Side-chain replacements in a minibinder against a DOG1 domain-containing protein

A histidine stood out in the largely helical, hydrophobic site on the target, a DOG1 domain-containing protein from flowering plants (Mesangiospermae). The 94-residue starting minibinder both hydrogen-bonded to it and flanked it with phenylalanines. All structures and outcomes reported here were computed, and none was measured.

Target sequence: MFVDSSLAHYDQMAYLKSIVMKSDVLHIISGVWMTPAERCCMWMGGFRPSELIKMLSSHIEPLTEQQILGVCGLQQSTRETEEALSQGLEALNLSLSDTITSDSLSCLSTMDNYMGQMAVAVNKLATLEGFIRQADNLRQQTLHRLYQILTTRQMARCLLAIAEYFHRLRALSSLWLARPRHE

Starting binder sequence: SSKKKLKKLIKIIEEFKKEFNLPGFDYDGMIAYVKELMNSDDDDDDDDDDVEEIIELIFEEFEIFDEMFEAVDKADEDDEDPKAILKKLLGFFL

Modelled complex:
Amino acid sequence: MFVDSSLAHYDQMAYLKSIVMKSDVLHIISGVWMTPAERCCMWMGGFRPSELIKMLSSHIEPLTEQQILGVCGLQQSTRETEEALSQGLEALNLSLSDTITSDSLSCLSTMDNYMGQMAVAVNKLATLEGFIRQADNLRQQTLHRLYQILTTRQMARCLLAIAEYFHRLRALSSLWLARPRHE
Amino acid sequence: SSKKKLKKLIKIIEEFKKEFNLPGFDYDGMIAYVKELMNSDDDDDDDDDDVEEIIELIFEEFEIFDEMFEAVDKADEDDEDPKAILKKLLGFFL
Repeated sequence: MFVDSSLAHYDQMAYLKSIVMKSDVLHIISGVWMTPAERCCMWMGGFRPSELIKMLSSHIEPLTEQQILGVCGLQQSTRETEEALSQGLEALNLSLSDTITSDSLSCLSTMDNYMGQMAVAVNKLATLEGFIRQADNLRQQTLHRLYQILTTRQMARCLLAIAEYFHRLRALSSLWLARPRHE
Repeated sequence: SSKKKLKKLIKIIEEFKKEFNLPGFDYDGMIAYVKELMNSDDDDDDDDDDVEEIIELIFEEFEIFDEMFEAVDKADEDDEDPKAILKKLLGFFL
């Protein structure tokens, strides 16, 4: 019940993030409001699930042979999906950059060309939102599939380890920002 | 005691670097700064007071995490319901 409640909390956070993304995807992706340590950890607006599984494995030992196979399979399938999403985002970034630079040089000839370029740019930004939603879905699915493999105690330790990891990241960020700088 | 916490903080930074080695993050600069704090004779610097407060808060939270890990392990040892432990964890982070 309470592991289910913790997972429901993370699902609700992903849902709320998706609502905000509809009006502010560039702000979420830019990371300009984030601390340096948070930006270094970001993959498509959040943590990278395969790295999280890797971090968690020391906290859930001992594992049965069935659990080892399940976690290894989850790690592999998660990495494959991550790679596909990363390749898609890279292709989109290249296409968006080309649209901005190439069409700026030729846009002066007609208003129809300008309006067409704006429509293409809007469609590419909607595609970016789609990649971020797929990354959030992967994060949610990874945690839920992990719970299907693990015992309730092991999953409790995972949720605690995730919270401690983000505390370490926040602590590092706070110390980084508080130190004296000469600018 | 304060120097002991600063040594632990250096270890935490080193372990985080080893585990993740985030690009663009200046781990060595952070470690050098913490070592400078350990060796400083200027105890009355107001800027350092803010940093010391941040460090104290950081270690208070680590102690809470240590207690929670022990509680989860003890609940399993005593056949207590792990769900009660998760309720505490959920309240702590929510």

Binder helix 3 ran past this histidine, target H167, and on toward target L160 and R157. Helices 1 and 2 covered the target from Y165 to P180, and helix 4 reached target L160. Each mutant carried replacements in the binder and was compared with the reference, the best design up to that point.

The first mutant, I12Y with F69M, ranked lower than the starting design. Binder I12 had only grazed target R168, whereas F69 had rested against target R157 and L160. Methionine lacks a flat ring to lay across these side chains, but the mutant could not be placed reliably on the target, and neither replacement could be singled out.

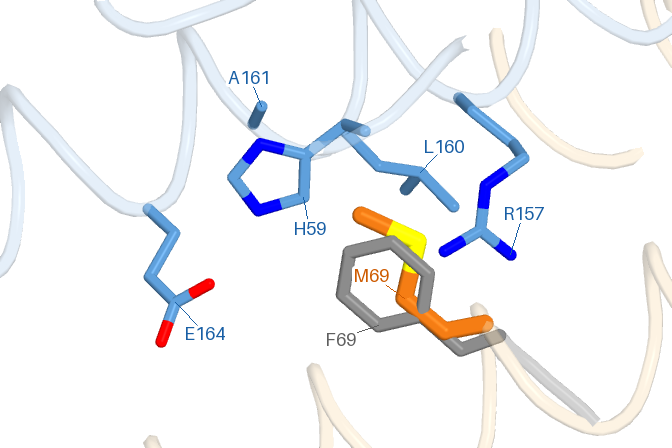
F69M near target R157, L160, A161 and E164, with the old side chain gray, the new one orange and target residues blue. These views use one predicted model apiece and draw its polar contacts as dashes; the description keeps to bonds found in a majority of the models.

F20Y with A75S was predicted to be beneficial and became the reference. In a shifted pose, the helix 1 tyrosine kept the contact with target Y165 but not with M55. Loop residue S75 brushed target R153, which binder D76 no longer packed against. These small changes did not clearly explain the gain.

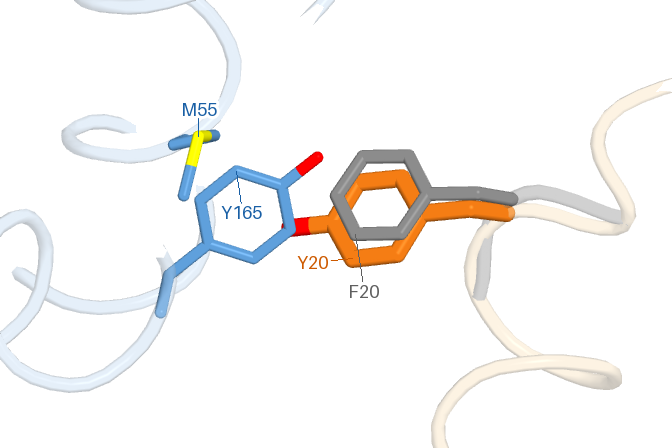
F20Y with target M55 and Y165, the old binder superimposed on the new pose.

The mutant combining V34I and F69P ranked far lower, with no dependable binding mode. Binder V34 in helix 2 had made no lasting contact, while F69 had covered target R157, L160, A161 and E164. Proline removes that ring and a backbone hydrogen-bond donor in helix 3, making it the likelier cause.

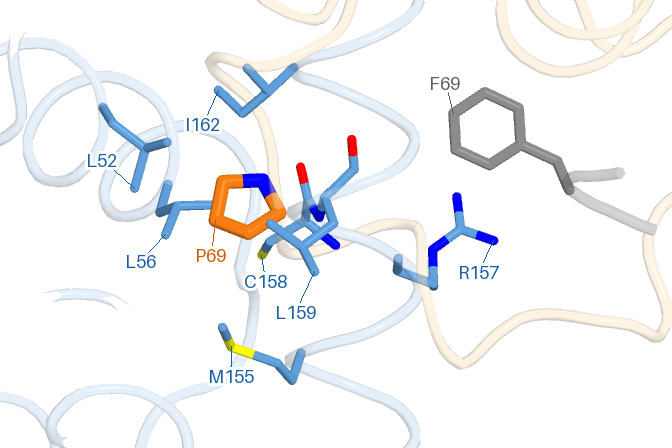
F69P overlaid on the earlier pose, near target M155, R157, C158 and L159.

M68I with K88A was predicted to be strongly deleterious. Binder M68 in helix 3 had lain against target M13 and L160, and K88 in helix 4 against target Y10. Branched isoleucine and short alanine may both have lacked the reach, although the mutant's placement was too uncertain to tell.

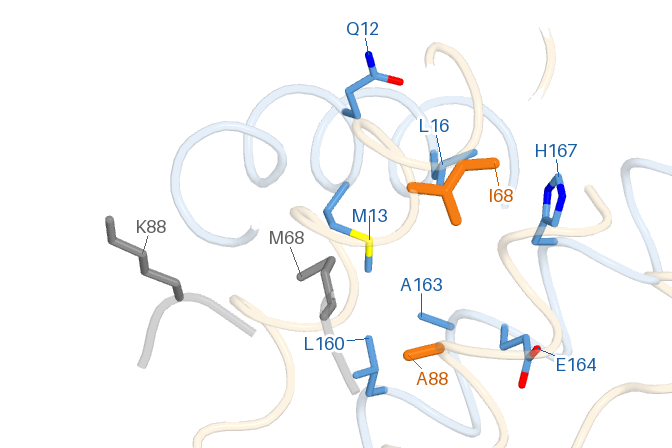
M68I and K88A overlaid on the earlier pose, near target M13, L16, L160 and H167.

I58W and A71G, both in helix 3, together ranked far lower and left the complex poorly defined. Binder I58 had contacted target A171 and hydrogen-bonded through its backbone to H167, whereas A71 had no persistent partner. Tryptophan may have crowded this close approach, and glycine may have loosened the helix.

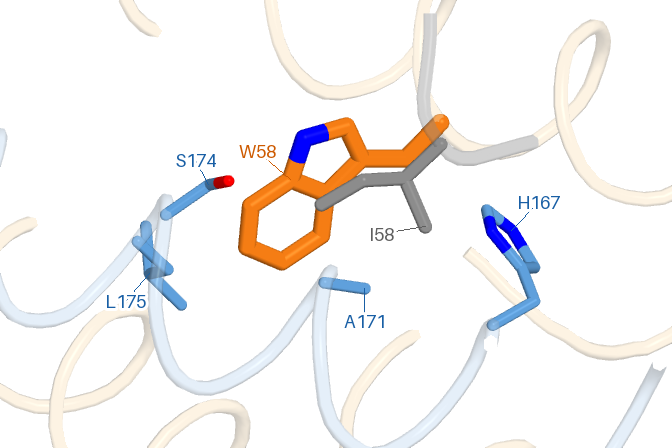
I58W overlaid on the earlier pose, with target H167, A171, S174 and L175.

For E70D with L89P, the prediction was strongly deleterious, and no reliable pose emerged. Binder E70 had been outside the interface, but L89 had sat on the nonpolar patch of target A156, L159 and L160. Proline probably both withdrew that packing and distorted helix 4.

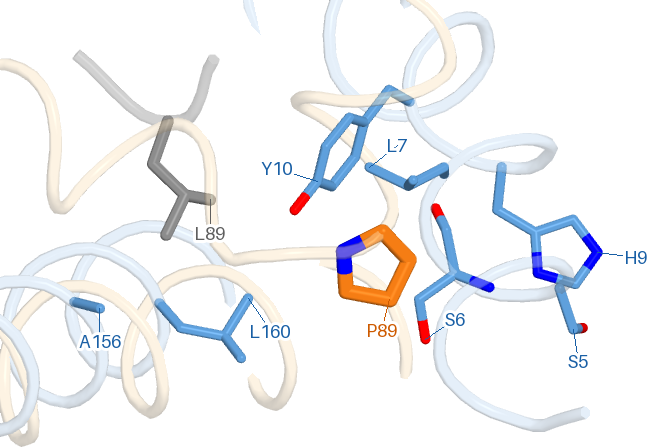
L89P overlaid on the earlier pose, near target L7, Y10, A156 and L160.

Y33W alone ranked higher and was carried forward. In helix 2, tyrosine had reached target R179 and P180, and tryptophan extended the contact to L175 and A178. The pose shifted, so that binder V51 and I55 left those latter residues, E15 paired with target R168, and I85 met target L160. The broader ring apparently suited this mostly nonpolar end of the site.

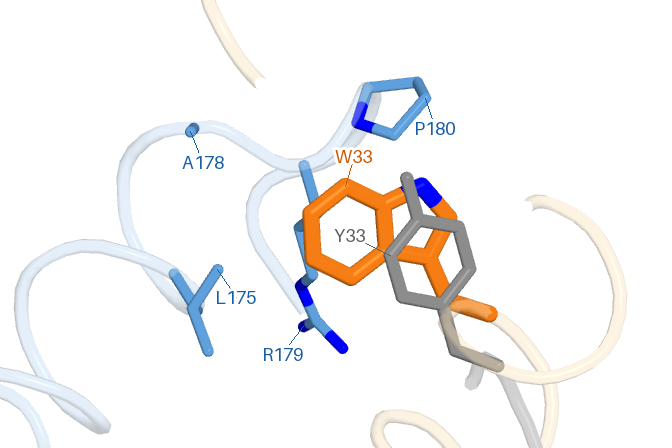
Y33W with target L175, A178, R179 and P180.

The combination of D26P, P82L and L90W was predicted to be beneficial, and all three entered the reference. Loop residue P26 stayed against target W176, as aspartate had. In helix 4, L82 settled on target T152 and R153, which proline had only skimmed. W90 retained leucine's contacts with target L143 and L159 and added H144, Y147 and M155. Fuller packing by helix 4 was a plausible explanation, although the pose moved and the contributions were not separated.

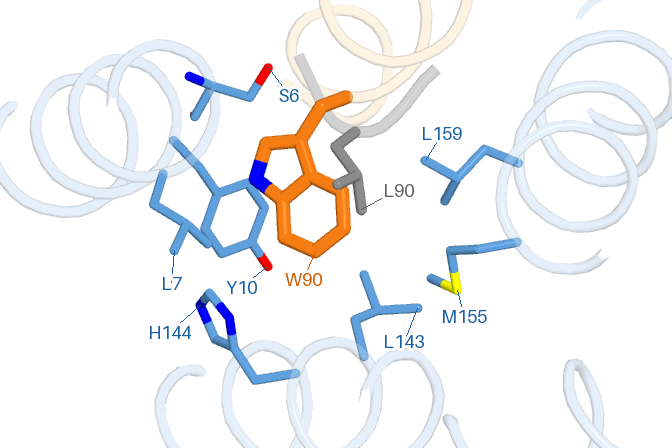
L90W with target L143, H144, M155 and L159.

V72F ranked lower. Valine in helix 3 had touched target A156, and phenylalanine added R153 and R157, including a backbone hydrogen bond to R153. However, the binder shifted, and its I13, E77 and W90 lost contacts with target L172, T152 and M155, respectively. The ring seemed to gain local contact at the expense of the wider fit.

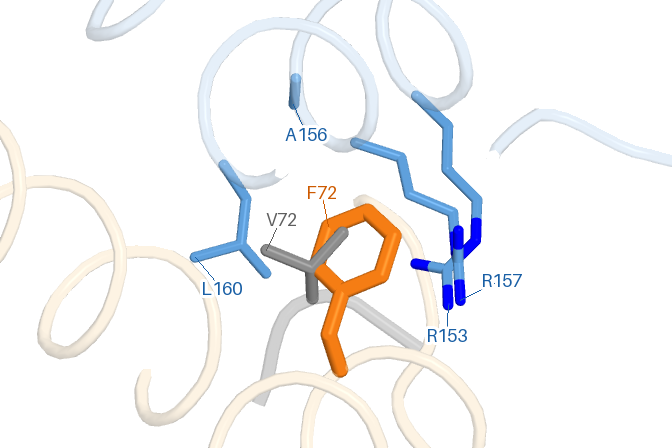
V72F with target R153, A156, R157 and L160.

A mutant carrying Y20H, I58Y and F92W ranked far lower. Binder H20 kept target Y165 but lost M55, which tyrosine had by then regained. Y58 kept target A171 but lost L175, and position 92 in helix 4 made no stable contact before or after. The pose shifted, and binder F16 left target R168. Together with I58W, this suggested that large rings fitted poorly at position 58, though neither was tested alone.

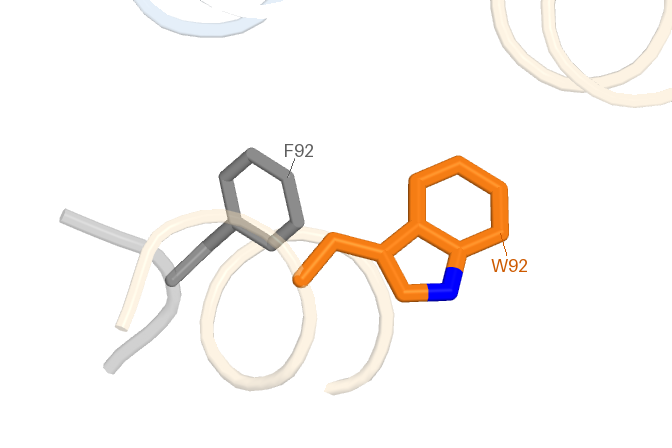
F92W with the old binder superimposed on the new pose and no target residue close enough to show.

Y20P with E77D was predicted to be neutral and was not retained. Binder P20 gave up target M55 and Y165. The shorter loop residue D77 still hydrogen-bonded to the backbone of target R153 but no longer reached T152. In the altered pose, binder N21 bonded to target Y165 and E15 formed a salt bridge with target R168, perhaps offsetting the losses.

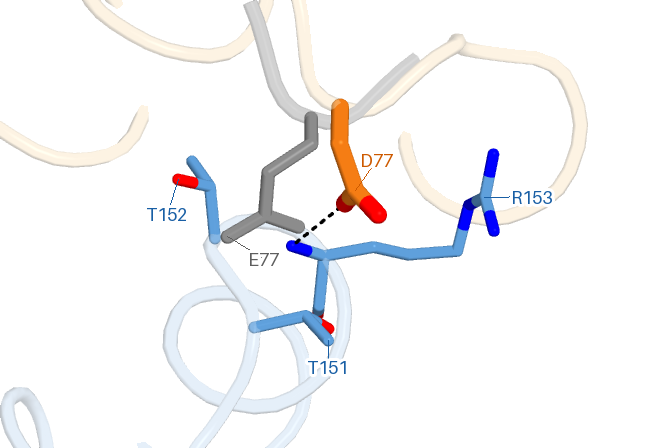
E77D with target T151, T152 and R153, the old binder superimposed on the new pose.

L82K with L86M, both in helix 4, ranked far lower and could not be positioned with confidence. Binder L82 had leaned on target T152 and R153, and L86 on target Y147, M155, A156 and L159. Lysine may have been repelled by R153, and flexible methionine may have filled the nonpolar patch less well.

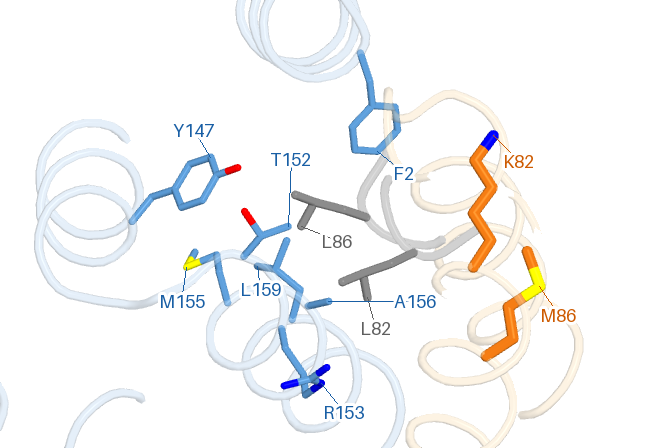
L82K and L86M overlaid on the earlier pose, near target Y147, T152, R153, M155 and L159.

V72T was predicted to be deleterious. Threonine made a backbone hydrogen bond to target R153 but lost valine's packing on A156. Since a similarly sized polar residue and a larger aromatic one both fared worse, this position appeared to prefer a compact hydrophobic side chain.

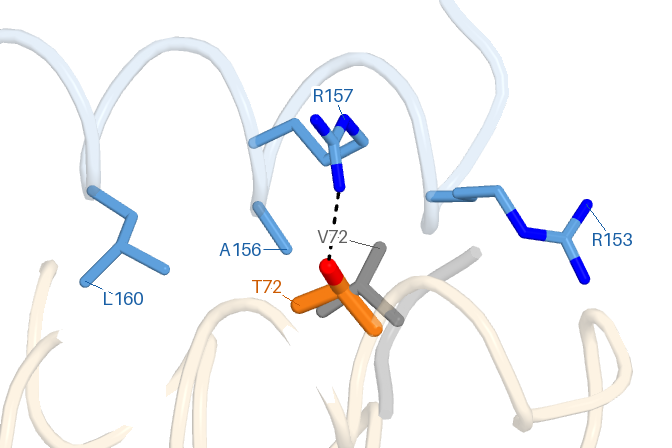
V72T with target R153, A156, R157 and L160.

M30L with L94Q ranked higher and became the reference. In helix 2, leucine kept methionine's contact with target W176 and exchanged L172 for L175. The terminal residue, previously unengaged, came within light contact of target Q140 and H144. As the pose adjusted, binder E19 paired with target R168 and L22 met target A37 and C40, while I54 and I55 left target L175. The gain could not be assigned to either replacement.

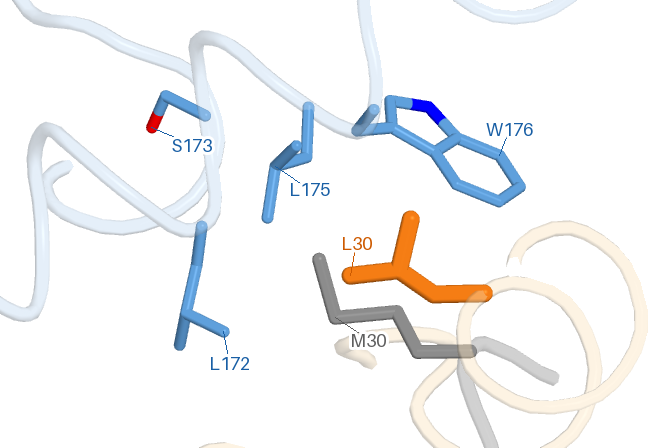
M30L with target L172, S173, L175 and W176.

On its own, F69K ranked lower. Lysine kept target L160 and formed a salt bridge with E164, but lost the ring's contacts with R157 and A161 and brought positive charge near R168. Binder L22 also lost its packing. The ion pair apparently did not make up for the aromatic surface.

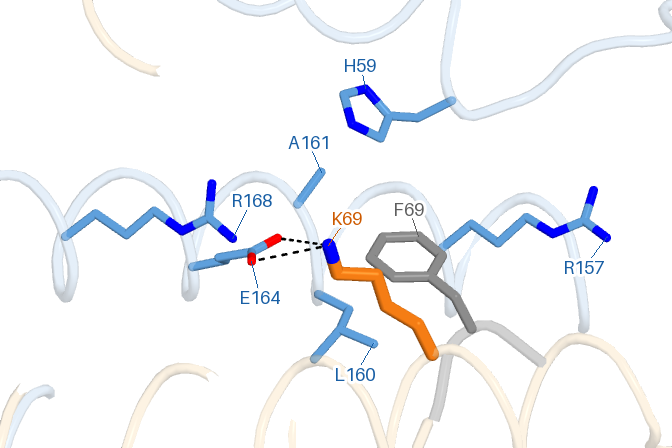
F69K with target R157, L160, A161, E164 and R168.

F69Q, K88A and F92L were together predicted to be deleterious. Binder Q69 held only target L160, letting go of R157 and A161. In a shifted pose, position 88 traded a glancing contact with target D4 for one with Y10, and position 92 moved from target L7 to M13. The result was consistent with a need for the ring at 69, even when its substitute was uncharged.

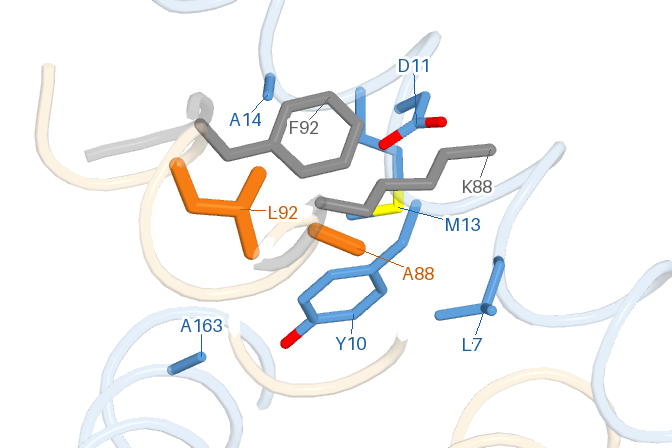
K88A and F92L near target L7, Y10, D11 and M13, the old binder superimposed on the new pose.

The mutant with L22P, K83Q and F92L ranked level with the reference, which was kept. Loop residue P22 retained target L169 and exchanged A37 and C40 for C41. Binder position 83 stayed clear of the target, and L92 lost phenylalanine's contact with target L7. Binder Y20 left target M55 and Y165, while N21 bonded to Y165. These peripheral contacts seemed adaptable.

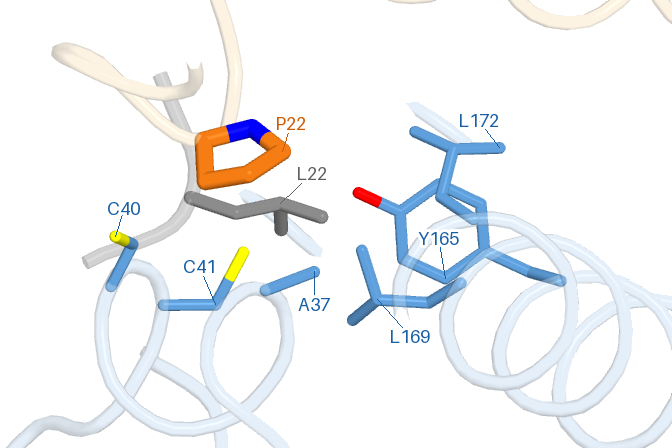
L22P with target A37, C40, C41, Y165 and L169.

F25L, I64V and F65Y were jointly predicted to be neutral and were not adopted. Loop residue L25 kept target A37 and C40 but lost L172, which binder L30 picked up. In helix 3, V64 lost a faint contact with target F2, while Y65 preserved the packing on target A163, E164 and H167 and added Y10. Gains and losses may have balanced.

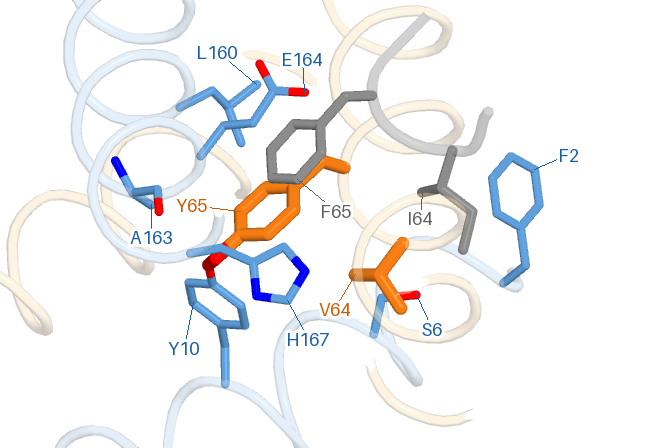
I64V and F65Y near target F2, Y10, A163, E164 and H167.

The best design overall carried F20Y, D26P, M30L, Y33W, A75S, P82L, L90W and L94Q. It ranked far higher than the starting design, and its interface was predicted with confidence.

Final binder sequence: SSKKKLKKLIKIIEEFKKEYNLPGFPYDGLIAWVKELMNSDDDDDDDDDDVEEIIELIFEEFEIFDEMFEAVDKSDEDDEDLKAILKKLWGFFQ

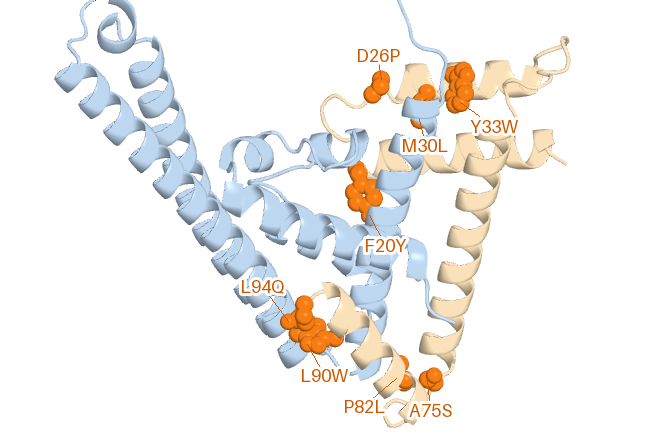
The final complex, with the target pale blue, the binder pale orange and side chains that differ from the start as orange spheres.

The predictions favored a long hydrophobic interface with large rings at both ends, binder W33 against target L175 to P180 and, less certainly, binder W90 against target L143 to L159. Between them, the best-supported preferences were binder F69 across target R157, L160 and A161, and a compact nonpolar V72 at target A156. Evidence from combined replacements also favored aliphatic residues at binder positions 30, 58, 82, 86 and 89, and methionine at 68. The final model retained binder F16, F62 and F65 along the target helix bearing H167, with binder E61 bonded to that histidine and E19, D73 and E77 paired with target R168, R157 and R153, respectively.

Binder positions 20, 22, 25 and 92 appeared more tolerant. The predictions disfavored nonaromatic residues at 69 and added bulk or polarity at 72, even when a new salt bridge or hydrogen bond formed. More tentatively, they argued against large rings at 58, lysine at 82 beside target R153, and proline within helices 3 and 4.